# Designing a nanobody against phycoerythrobilin synthase

The target was phycoerythrobilin synthase from Prochlorococcus phage P-SSM2.

Target sequence: MTKNPRNNKPKKILDSSYKSKTIWQNYIDALFETFPQLEISEVWAKWDGGNVTKDGGDAKLTANIRTGEHFLKAREAHIVDPNSDIYNTILYPKTGADLPCFGMDLMKFSDKKVIIVFDFQHPREKYLFSVDGLPEDDGKYRFFEMGNHFSKNIFVRYCKPDEVDQYLDTFKLYLTKYKEMIDNNKPVGEDTTVYSDFDTYMTELDPVRGYMKNKFGEGRSEAFVNDFLFSYK

Starting nanobody (numbered sequentially, not by an antibody scheme): EVQLVESGGGVVQPGGSLRLSCAASGFTFSDYVMSWVRQAPGKGPEWVSSILRSGSRTLYADSVKGRFTISRDNSKNTLYLQMNSLRPEDTALYYCAKEGLSRFLLEYSSQGTLVTVSS

In silico complex, binder last:
Amino acid sequence: MTKNPRNNKPKKILDSSYKSKTIWQNYIDALFETFPQLEISEVWAKWDGGNVTKDGGDAKLTANIRTGEHFLKAREAHIVDPNSDIYNTILYPKTGADLPCFGMDLMKFSDKKVIIVFDFQHPREKYLFSVDGLPEDDGKYRFFEMGNHFSKNIFVRYCKPDEVDQYLDTFKLYLTKYKEMIDNNKPVGEDTTVYSDFDTYMTELDPVRGYMKNKFGEGRSEAFVNDFLFSYK
Amino acid sequence: EVQLVESGGGVVQPGGSLRLSCAASGFTFSDYVMSWVRQAPGKGPEWVSSILRSGSRTLYADSVKGRFTISRDNSKNTLYLQMNSLRPEDTALYYCAKEGLSRFLLEYSSQGTLVTVSS
Repeated sequence: MTKNPRNNKPKKILDSSYKSKTIWQNYIDALFETFPQLEISEVWAKWDGGNVTKDGGDAKLTANIRTGEHFLKAREAHIVDPNSDIYNTILYPKTGADLPCFGMDLMKFSDKKVIIVFDFQHPREKYLFSVDGLPEDDGKYRFFEMGNHFSKNIFVRYCKPDEVDQYLDTFKLYLTKYKEMIDNNKPVGEDTTVYSDFDTYMTELDPVRGYMKNKFGEGRSEAFVNDFLFSYK
Repeated sequence: EVQLVESGGGVVQPGGSLRLSCAASGFTFSDYVMSWVRQAPGKGPEWVSSILRSGSRTLYADSVKGRFTISRDNSKNTLYLQMNSLRPEDTALYYCAKEGLSRFLLEYSSQGTLVTVSS
């Protein structure tokens, strides 16, 4: 990710003296080097669990909306505590060209456990999307229904924290393929209802409500899931 | 500390039934979607079924629809999997899982419970 100064000011000199590098920094940099048009248009939340619940302690959330040419949005959530570092982002392209979203869950849970997931998540149900030249799912890590918004190319790997960059070249190849889809189709449609079934499906699974309620309280948890993560319902 | 303890596995013949249980502690059980995941020899973990916080909605992998039933009792902090019409391909180590930020996150059982379907 580029930490470039604001357009006209070197304010970043002060900010860089205090920035900390996430385990996911090389992935985040690759993502936004591939899609530099995706700039933060809204800091949706910056939450500190220590001020809300007994169990929230040192958990922190940063949630941003990014916008840019050919995308309705990219929404990114970054959650950290002393043991965990979780980066979750979905890119929603503009509509009219029948394109998938590109989604990722980059998750460190402990000093010994990382789960890396990224996929082309197509809004059509019962549609087995695939991309030639990319790895296909080998059946080892089956936490999903194939063809129900998950592609044949879903990439799932388990590793140790010091091994995460071994998959960085594969991640960049997925980004390159996704950029080709965007560039070849140049979607401009504004119809967000294309994503309604997808966001409803993901909301019904409620993947994060309990964790968010535990760390940030019920009101914040409901807002996060319904108004940020899966807002095109 | 999160604890998930599975039980009810065993050896059965094809067509038989088993009921798995998972006792949960160390977290507010009713706040979390709960899942069953299985791992057959030589394969990666496979999602089997999920149940929403209240039990109002259940989801199943296509391979088990119509045969398996997930349920929960929030007053007893217990998750269940009723497995009917068992087949040899259902042979696996079955894990109870608390879903976190992603459906790919397995919040541990200590060991799982082994189901073996064989004639």

All structures and binding changes described here were computed predictions, not measurements.

## Mutant 1

Val33Tyr, Ser102Leu and Phe104Trp enlarged three side chains of the starting design, the first incumbent. Val33 had grazed target Leu205, while Ser102 had hydrogen-bonded to target Asp105 and touched Met107. Phe104 had rested against target Val117, Phe144, Ile154 and Val156, its backbone hydrogen-bonded to Tyr158.

Relative to the incumbent, the substitutions were predicted to disfavor complex formation, and they were dropped. No reliable pose emerged. Crowding against the target's strands was plausible, but no single substitution could be blamed.

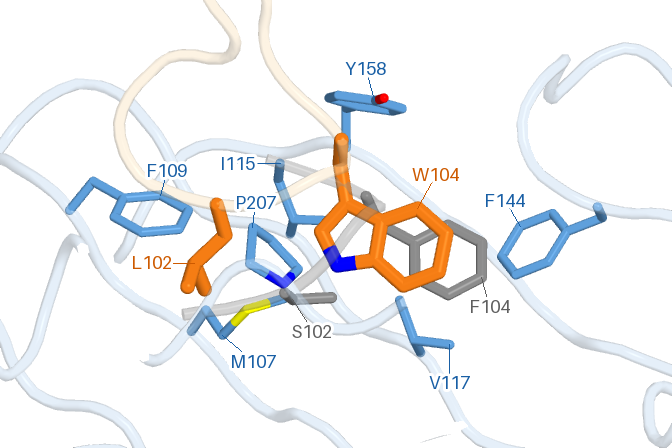
Phe104Trp and Ser102Leu, with old side chains gray, new ones orange, and target residues including Met107, Val117 and Phe144 blue. The close-ups each come from a single predicted structure, whose polar contacts are dashed; the text counts only contacts that most of the models share.

## Mutant 2

Arg103Phe replaced an arginine that had lain against target Phe144 and Leu205 and hydrogen-bonded to the backbone of Phe143.

Once it was in the sequence, predicted affinity was probably lower, so the incumbent stayed. The ring could not be placed with confidence. It could not donate arginine's hydrogen bond, and its rigid bulk may have fitted poorly.

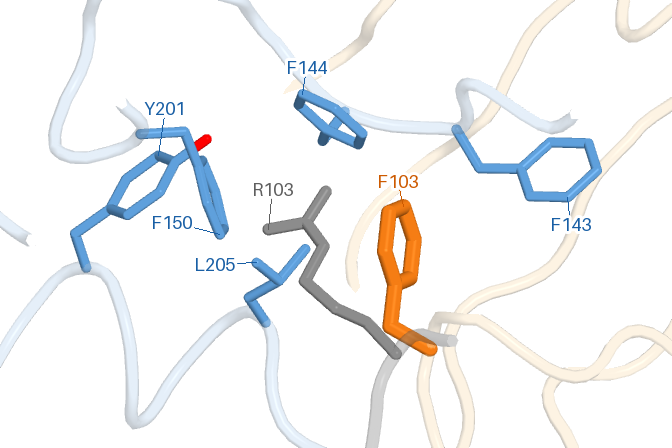
Arg103Phe with target Phe143, Phe144 and Leu205.

## Mutant 3

Leu101Phe enlarged a residue touching target Ile79, Ile86 and Tyr211, while Ser102Gly removed the side chain that had met target Asp105 and Met107.

When both were applied, modelled binding stayed roughly flat, and neither was kept. The new contacts were uncertain. The serine hydroxyl appeared dispensable, unless the larger neighbor compensated for its loss.

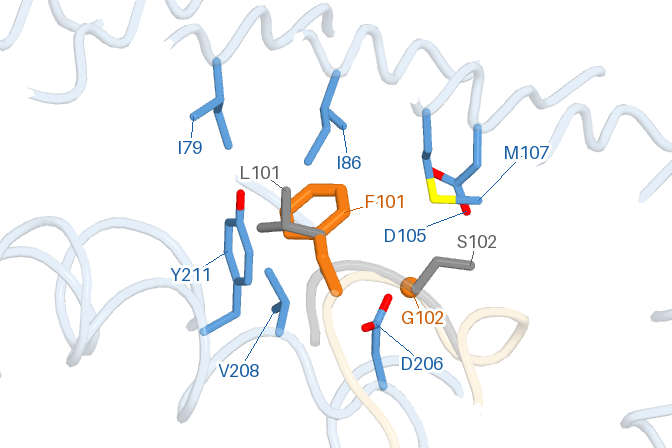
Leu101Phe and Ser102Gly with target Ile86, Asp105, Met107 and Tyr211.

## Mutant 4

Asp31Trp put a large aromatic in place of an aspartate that had formed a salt bridge with Lys213, on a target helix.

In the prediction, this seemed to leave complex formation essentially unaffected, and Asp31 stayed. Although the tryptophan's position was unresolved, the result suggested that the salt bridge was not essential.

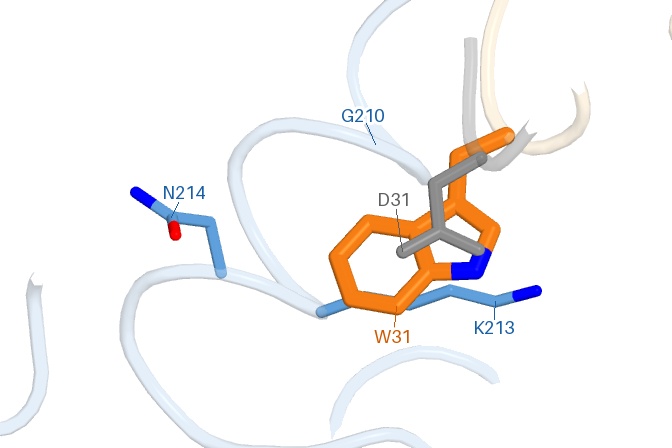
Asp31Trp with target Gly210, Lys213 and Asn214.

## Mutant 5

Tyr32His, Glu99His and Arg103Val came together. Tyr32 had leaned on target Gly210, Glu99 had skimmed target Leu205 and Pro207, and Arg103 had engaged target Phe143, Phe144 and Leu205.

With these in the sequence, predicted affinity was higher, and the mutant became the incumbent. His32 only brushed target Gly210, but His99 met target Phe143, and Val103 sat against target Leu205 and Pro207. Binder Leu59 shifted from target Leu205 to Glu145. Removing two charged side chains from a largely nonpolar patch may have lowered the cost of shedding water, though the credit belonged to the set.

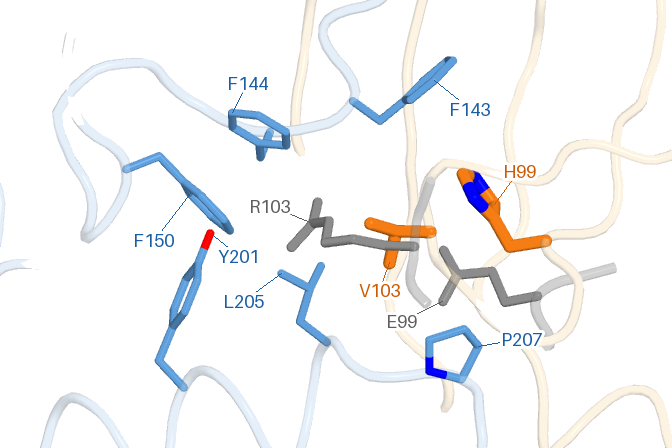
Arg103Val and Glu99His with target Phe143, Leu205 and Pro207.

## Mutant 6

Leu101Val and Phe104Leu shrank two hydrophobic residues. In the incumbent, Leu101 touched target Ile86, Phe109, Val208 and Tyr211, and Phe104 nestled among target Ile115, Val117, Phe143, Phe144, Ile154 and Val156.

When the pair was applied, computed binding went down sharply, and it was discarded. No trustworthy pose remained. The smaller side chains probably left hydrophobic space unfilled at one or both sites.

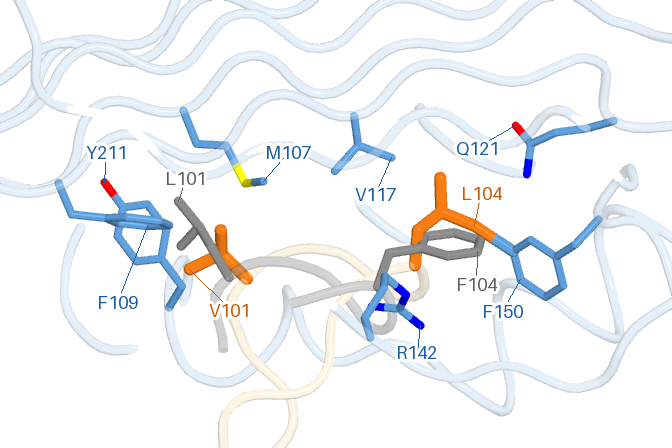
Phe104Leu and Leu101Val, with the old binder overlaid on the new pose, near target Met107, Phe109, Val117 and Tyr211.

## Mutant 7

Leu52Phe, Gly100Leu and Val103Leu added bulk along one stretch of the target. Leu52 had contacted target Glu204 and Leu205, Gly100 had scarcely reached target Pro207, and Val103 had touched target Leu205 and Pro207.

Relative to the incumbent, the trio was predicted to disfavor complex formation and was rejected. Without a dependable structure, overfilling around target Leu205 and Pro207 remained a guess.

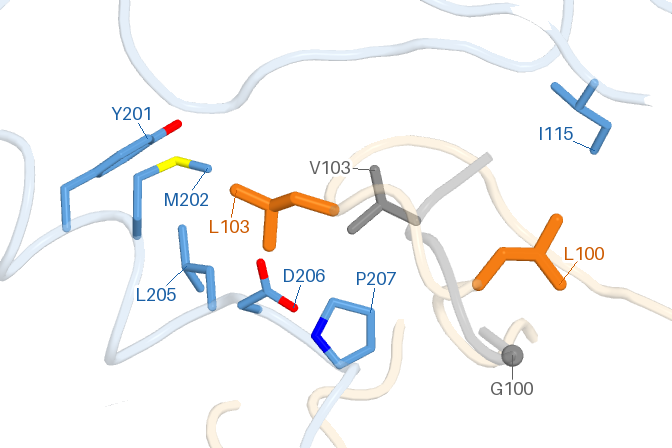
Val103Leu and Gly100Leu with target Leu205, Asp206 and Pro207.

## Mutant 8

Ser102Arg introduced a long, positive side chain where serine had rested on Met107, in a target strand.

Once it was present, expected affinity was far lower, and Ser102 was retained. The model offered no convincing pose. The site probably had little room for bulk or buried charge, consistent with glycine appearing in a neutral mutant and leucine in a losing one.

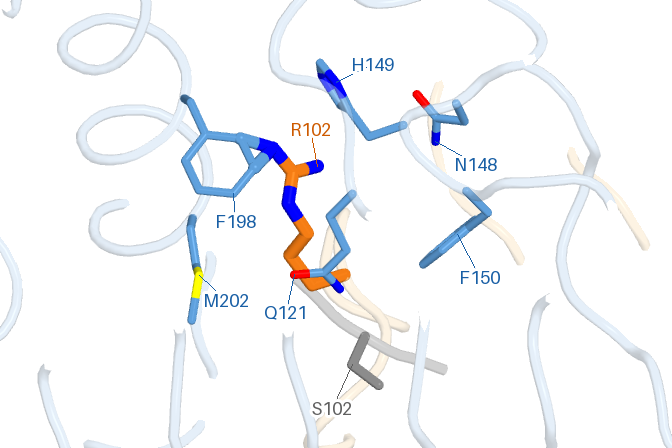
Ser102Arg, with the old binder overlaid on the new pose, near target Gln121, Phe150 and Met202.

## Mutant 9

Val103Ile added one carbon to the side chain lying against target Leu205 and Pro207.

When it was applied, predicted binding went up, and this mutant became the incumbent. Ile103 kept the same partners, so no new contact explained the gain. Isoleucine likely filled the nonpolar space more completely while preserving valine's branching near the backbone.

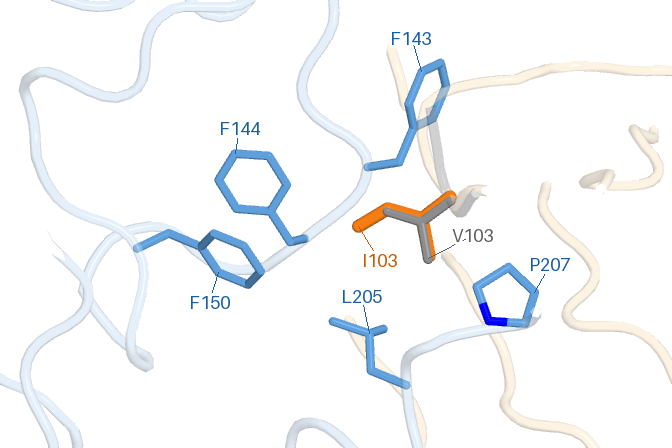
Val103Ile with target Phe143, Phe144, Leu205 and Pro207.

## Mutant 10

Leu101Phe, Ile103Leu and Phe104Val redistributed bulk within the binder's third antigen-binding loop. Leu101 had touched target Ile86, Phe109, Val208 and Tyr211; Ile103, target Leu205 and Pro207; and Phe104, target Ile115, Val117, Phe144 and Val156.

The combination seemed to disfavor modelled complex formation and was set aside. Phe101 added target Ile79 and Met107, and Leu103 added target Phe143 and Phe144. Val104 kept the backbone hydrogen bond to target Tyr158 and gained Arg142, but lost Ile115 and Val117. That retreat from the strands may have outweighed the gains.

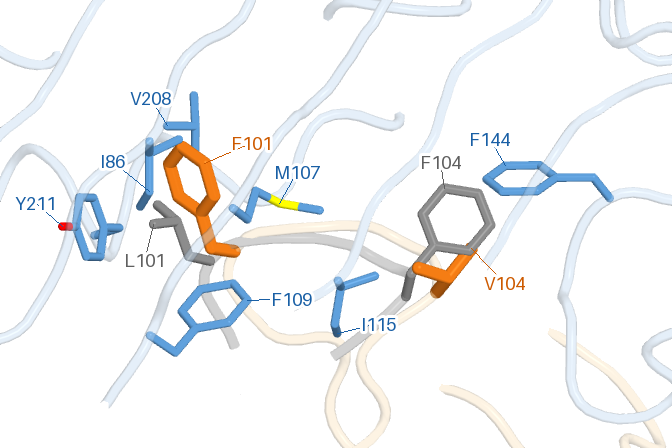
Leu101Phe and Phe104Val with target Ile86, Met107, Ile115 and Phe144.

## Mutant 11

Leu101Val shortened the residue beside target Ile86 and Tyr211, while Leu105Phe enlarged one touching target Phe109, Lys113 and Ile115.

With both in the sequence, computed affinity was about unchanged, and the incumbent stood. Both positions kept their partners, although binder Phe104 lost target Ile115. Valine's apparent tolerance at 101 pointed to Phe104Leu as the likelier problem in mutant 6.

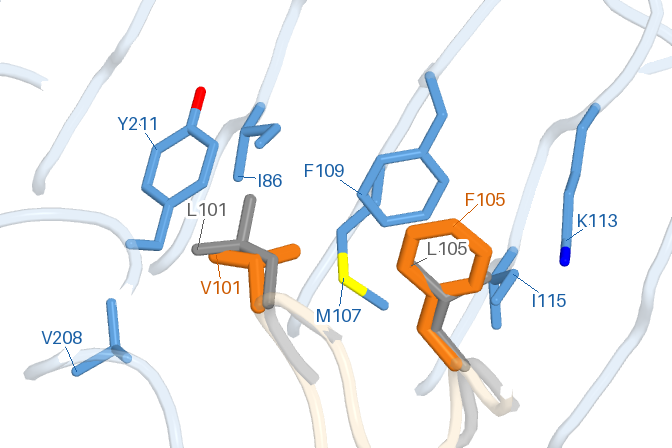
Leu101Val and Leu105Phe with target Ile86, Phe109, Lys113 and Ile115.

## Mutant 12

Ser56Gly, Gly100Lys and Leu101Phe were combined. Ser56 had made no lasting contact, Gly100 had grazed target Pro207, and Leu101 had occupied the patch around target Ile86 and Tyr211.

When they were applied, predicted binding stayed about flat, and none was carried forward. Gly56 remained free, and Lys100 hardly met target Pro207. Phe101 added target Ile79 and Met107, plus a backbone-to-backbone hydrogen bond with Val208. The richer contacts did not explain the level result.

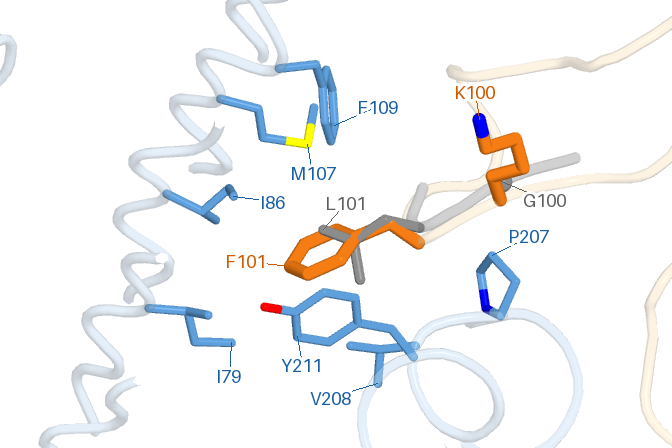
Leu101Phe and Gly100Lys with target Ile79, Met107, Pro207 and Val208.

## Mutant 13

Ile103Pro placed a backbone-constraining ring where isoleucine had touched target Leu205 and Pro207.

Relative to the incumbent, it was predicted to leave complex formation largely unaffected, so Ile103 stayed. Pro103 held both partners and added target Phe143 and Asp206, while binder Leu106 lost target Phe143. Another compact, nonpolar residue apparently served about as well.

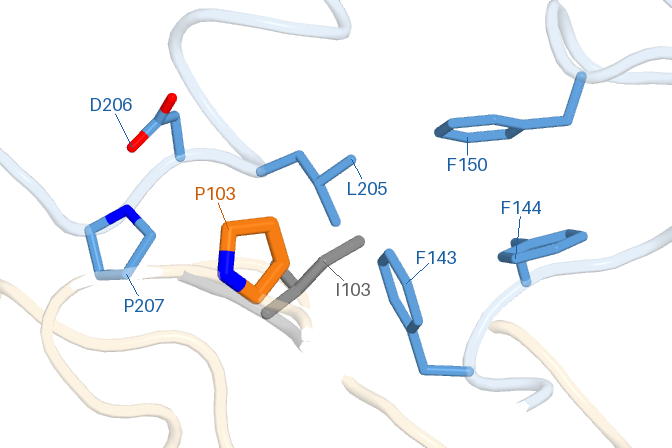
Ile103Pro with target Phe143, Leu205, Asp206 and Pro207.

## Mutant 14

Ser56Tyr lengthened a side chain that had lacked a consistent target partner.

Once it was in the sequence, modelled affinity was essentially unchanged, and it was not adopted. Tyr56 and binder Arg57 both lay against target Glu204. Extra contact with a charged, probably exposed residue seemed to offer little.

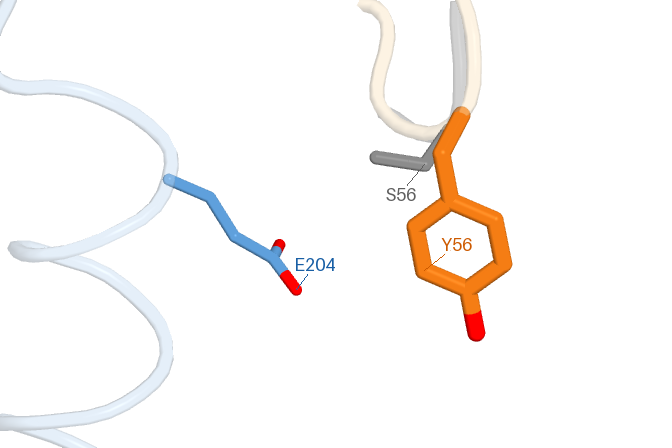
Ser56Tyr with target Glu204.

## Mutant 15

Leu101Phe and Ile103Phe introduced two rings. Leu101 had faced the patch around target Ile86 and Tyr211, and Ile103 had rested on target Leu205 and Pro207.

With the pair applied, computed binding probably went down, and the incumbent remained. Phe101 gained target Ile79, Phe103 traded target Pro207 for Phe143, and binder Asp31 lost its salt bridge. Together with mutant 2, this suggested that phenylalanine was awkwardly shaped for position 103.

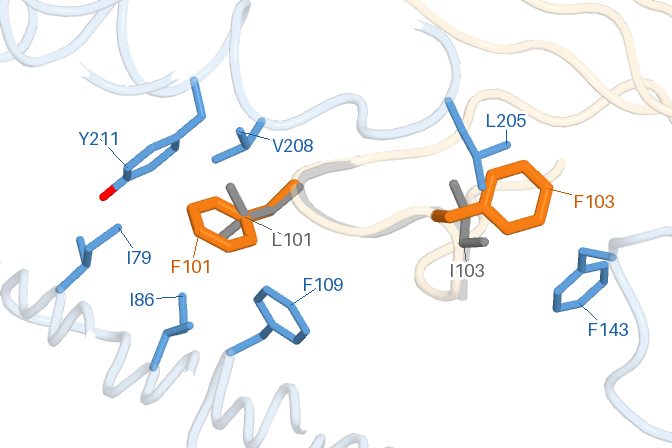
Leu101Phe and Ile103Phe with target Ile79, Phe143, Leu205 and Tyr211.

## Mutant 16

Ile103Arg restored the starting residue at the position touching target Leu205 and Pro207.

Relative to the incumbent, the reversal was predicted to disfavor complex formation, and it was dropped. Arg103 contacted target Phe150 and Leu205 but not Pro207, and binder Lys65 lost its salt bridge to target Glu145. This single substitution supported the inference that the patch preferred compact hydrocarbon to a long, charged chain.

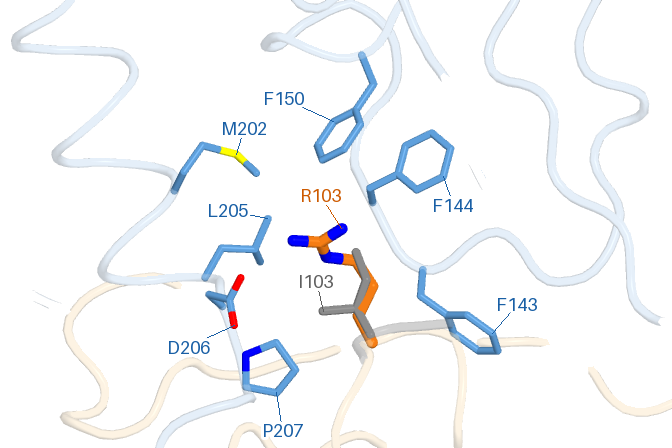
Ile103Arg with target Phe150, Leu205 and Pro207.

## Mutant 17

Leu101Phe was paired with Leu105Asp. Leu101 had contacted target Ile86, Phe109, Val208 and Tyr211, while Leu105 had lain against target Phe109, Lys113 and Ile115.

Once both were in the sequence, predicted affinity was higher, making this the incumbent. Phe101 extended to target Ile79 and Met107. Binder Asp105 lost target Ile115, kept Phe109 and formed a salt bridge with Lys113. Since earlier mutants containing Phe101 had brought no gain, the charge pairing was an attractive explanation, but neither substitution was tested alone.

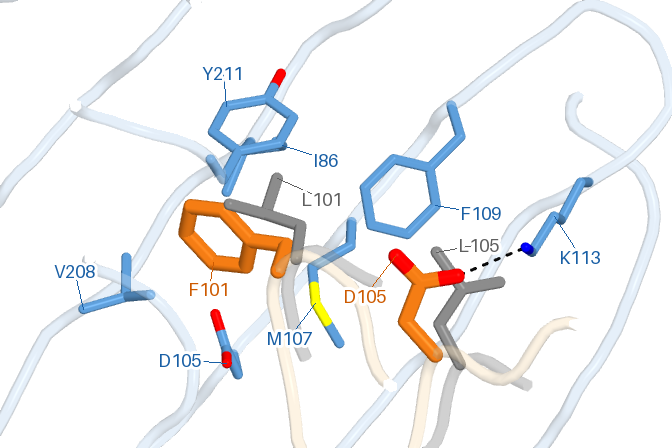
Leu101Phe and Leu105Asp with target Ile86, Met107, Phe109 and Lys113.

## Mutant 18

Ser56Gly, Gly100Lys and Ile103Pro were tried together. Ser56 had no stable partner, Gly100 lightly touched target Pro207 and Val208, and Ile103 now contacted target Phe143, Phe144, Leu205 and Pro207.

When they were applied, expected binding went down, and all were discarded. Gly56 made no lasting contact, Lys100 approached target Lys113, and Pro103 held only target Pro207. All three had appeared in neutral mutants before. In this background, repulsion near the new salt bridge and thinner packing at 103 may have made them costly.

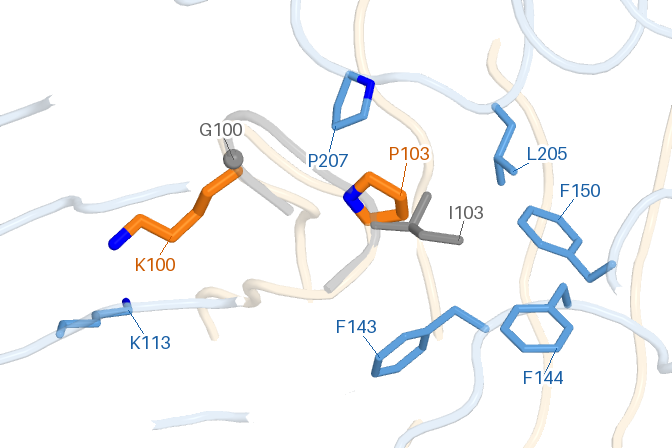
Ile103Pro and Gly100Lys with target Lys113, Phe143 and Pro207.

## Mutant 19

Val33Met, Leu59Tyr and Phe104Leu altered three separate sites. Val33 had touched target Pro207, Leu59 had met target Glu145, and Phe104 had sat among target Val117, Phe143, Phe144, Ile154 and Val156.

The set seemed to disfavor computed complex formation, and the incumbent held. Met33 kept target Pro207, and Tyr59 moved to target Leu205. Leu104 retained only target Phe143 and Val156, also losing the backbone hydrogen bond to Tyr158. An underfilled pocket was a likely cause, though not an isolated one.

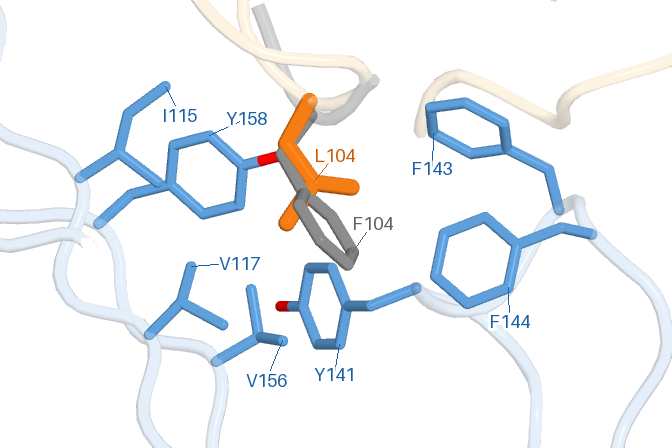
Phe104Leu with target Val117, Phe143, Val156 and Tyr158.

## The final design and what the target wanted

The best design was mutant 17, carrying Tyr32His, Glu99His, Leu101Phe, Arg103Ile and Leu105Asp relative to the start. Its predicted binding was far better than the starting design's, with moderate confidence in the modelled interface.

Final sequence: EVQLVESGGGVVQPGGSLRLSCAASGFTFSDHVMSWVRQAPGKGPEWVSSILRSGSRTLYADSVKGRFTISRDNSKNTLYLQMNSLRPEDTALYYCAKHGFSIFDLEYSSQGTLVTVSS

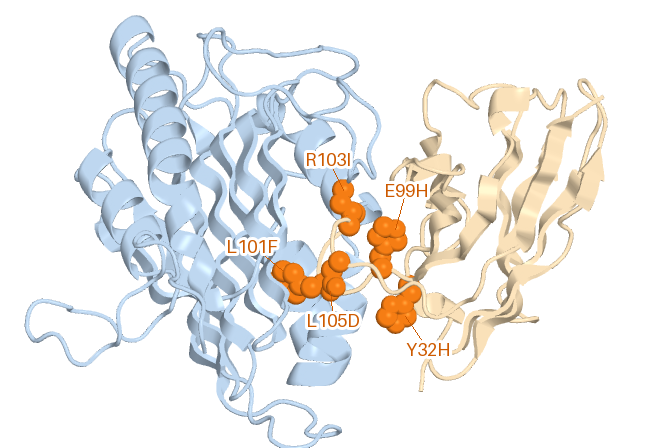
The whole final complex, with the target pale blue, the binder pale orange and side chains differing from the start as orange spheres.

The predictions favored an interface centered on binder residues 99 to 106. The clearest preference was for a compact, nonpolar residue at 103, especially isoleucine, against target Phe143, Phe144, Leu205 and Pro207. Position 104 appeared to need phenylalanine: every mutant replacing it lost, although each carried other substitutions. Position 102 suited a small residue, and 101 accepted several hydrophobic sizes, doing best as phenylalanine together with an aspartate at 105 facing target Lys113.

Around this core, binder His99, Trp47 and Leu106 touched target Phe143, and binder Leu52 rested on target Leu205. Binder Arg57 and Lys65 paired with target Glu204 and Glu145, respectively. Their individual contributions were not established.

The predictions argued against arginine at 102 or 103, probably against phenylalanine at 103, and more tentatively against lysine at 100 in the final background. Large aromatics at 31 or 56 brought no benefit, and additional contacts alone did not reliably raise predicted affinity.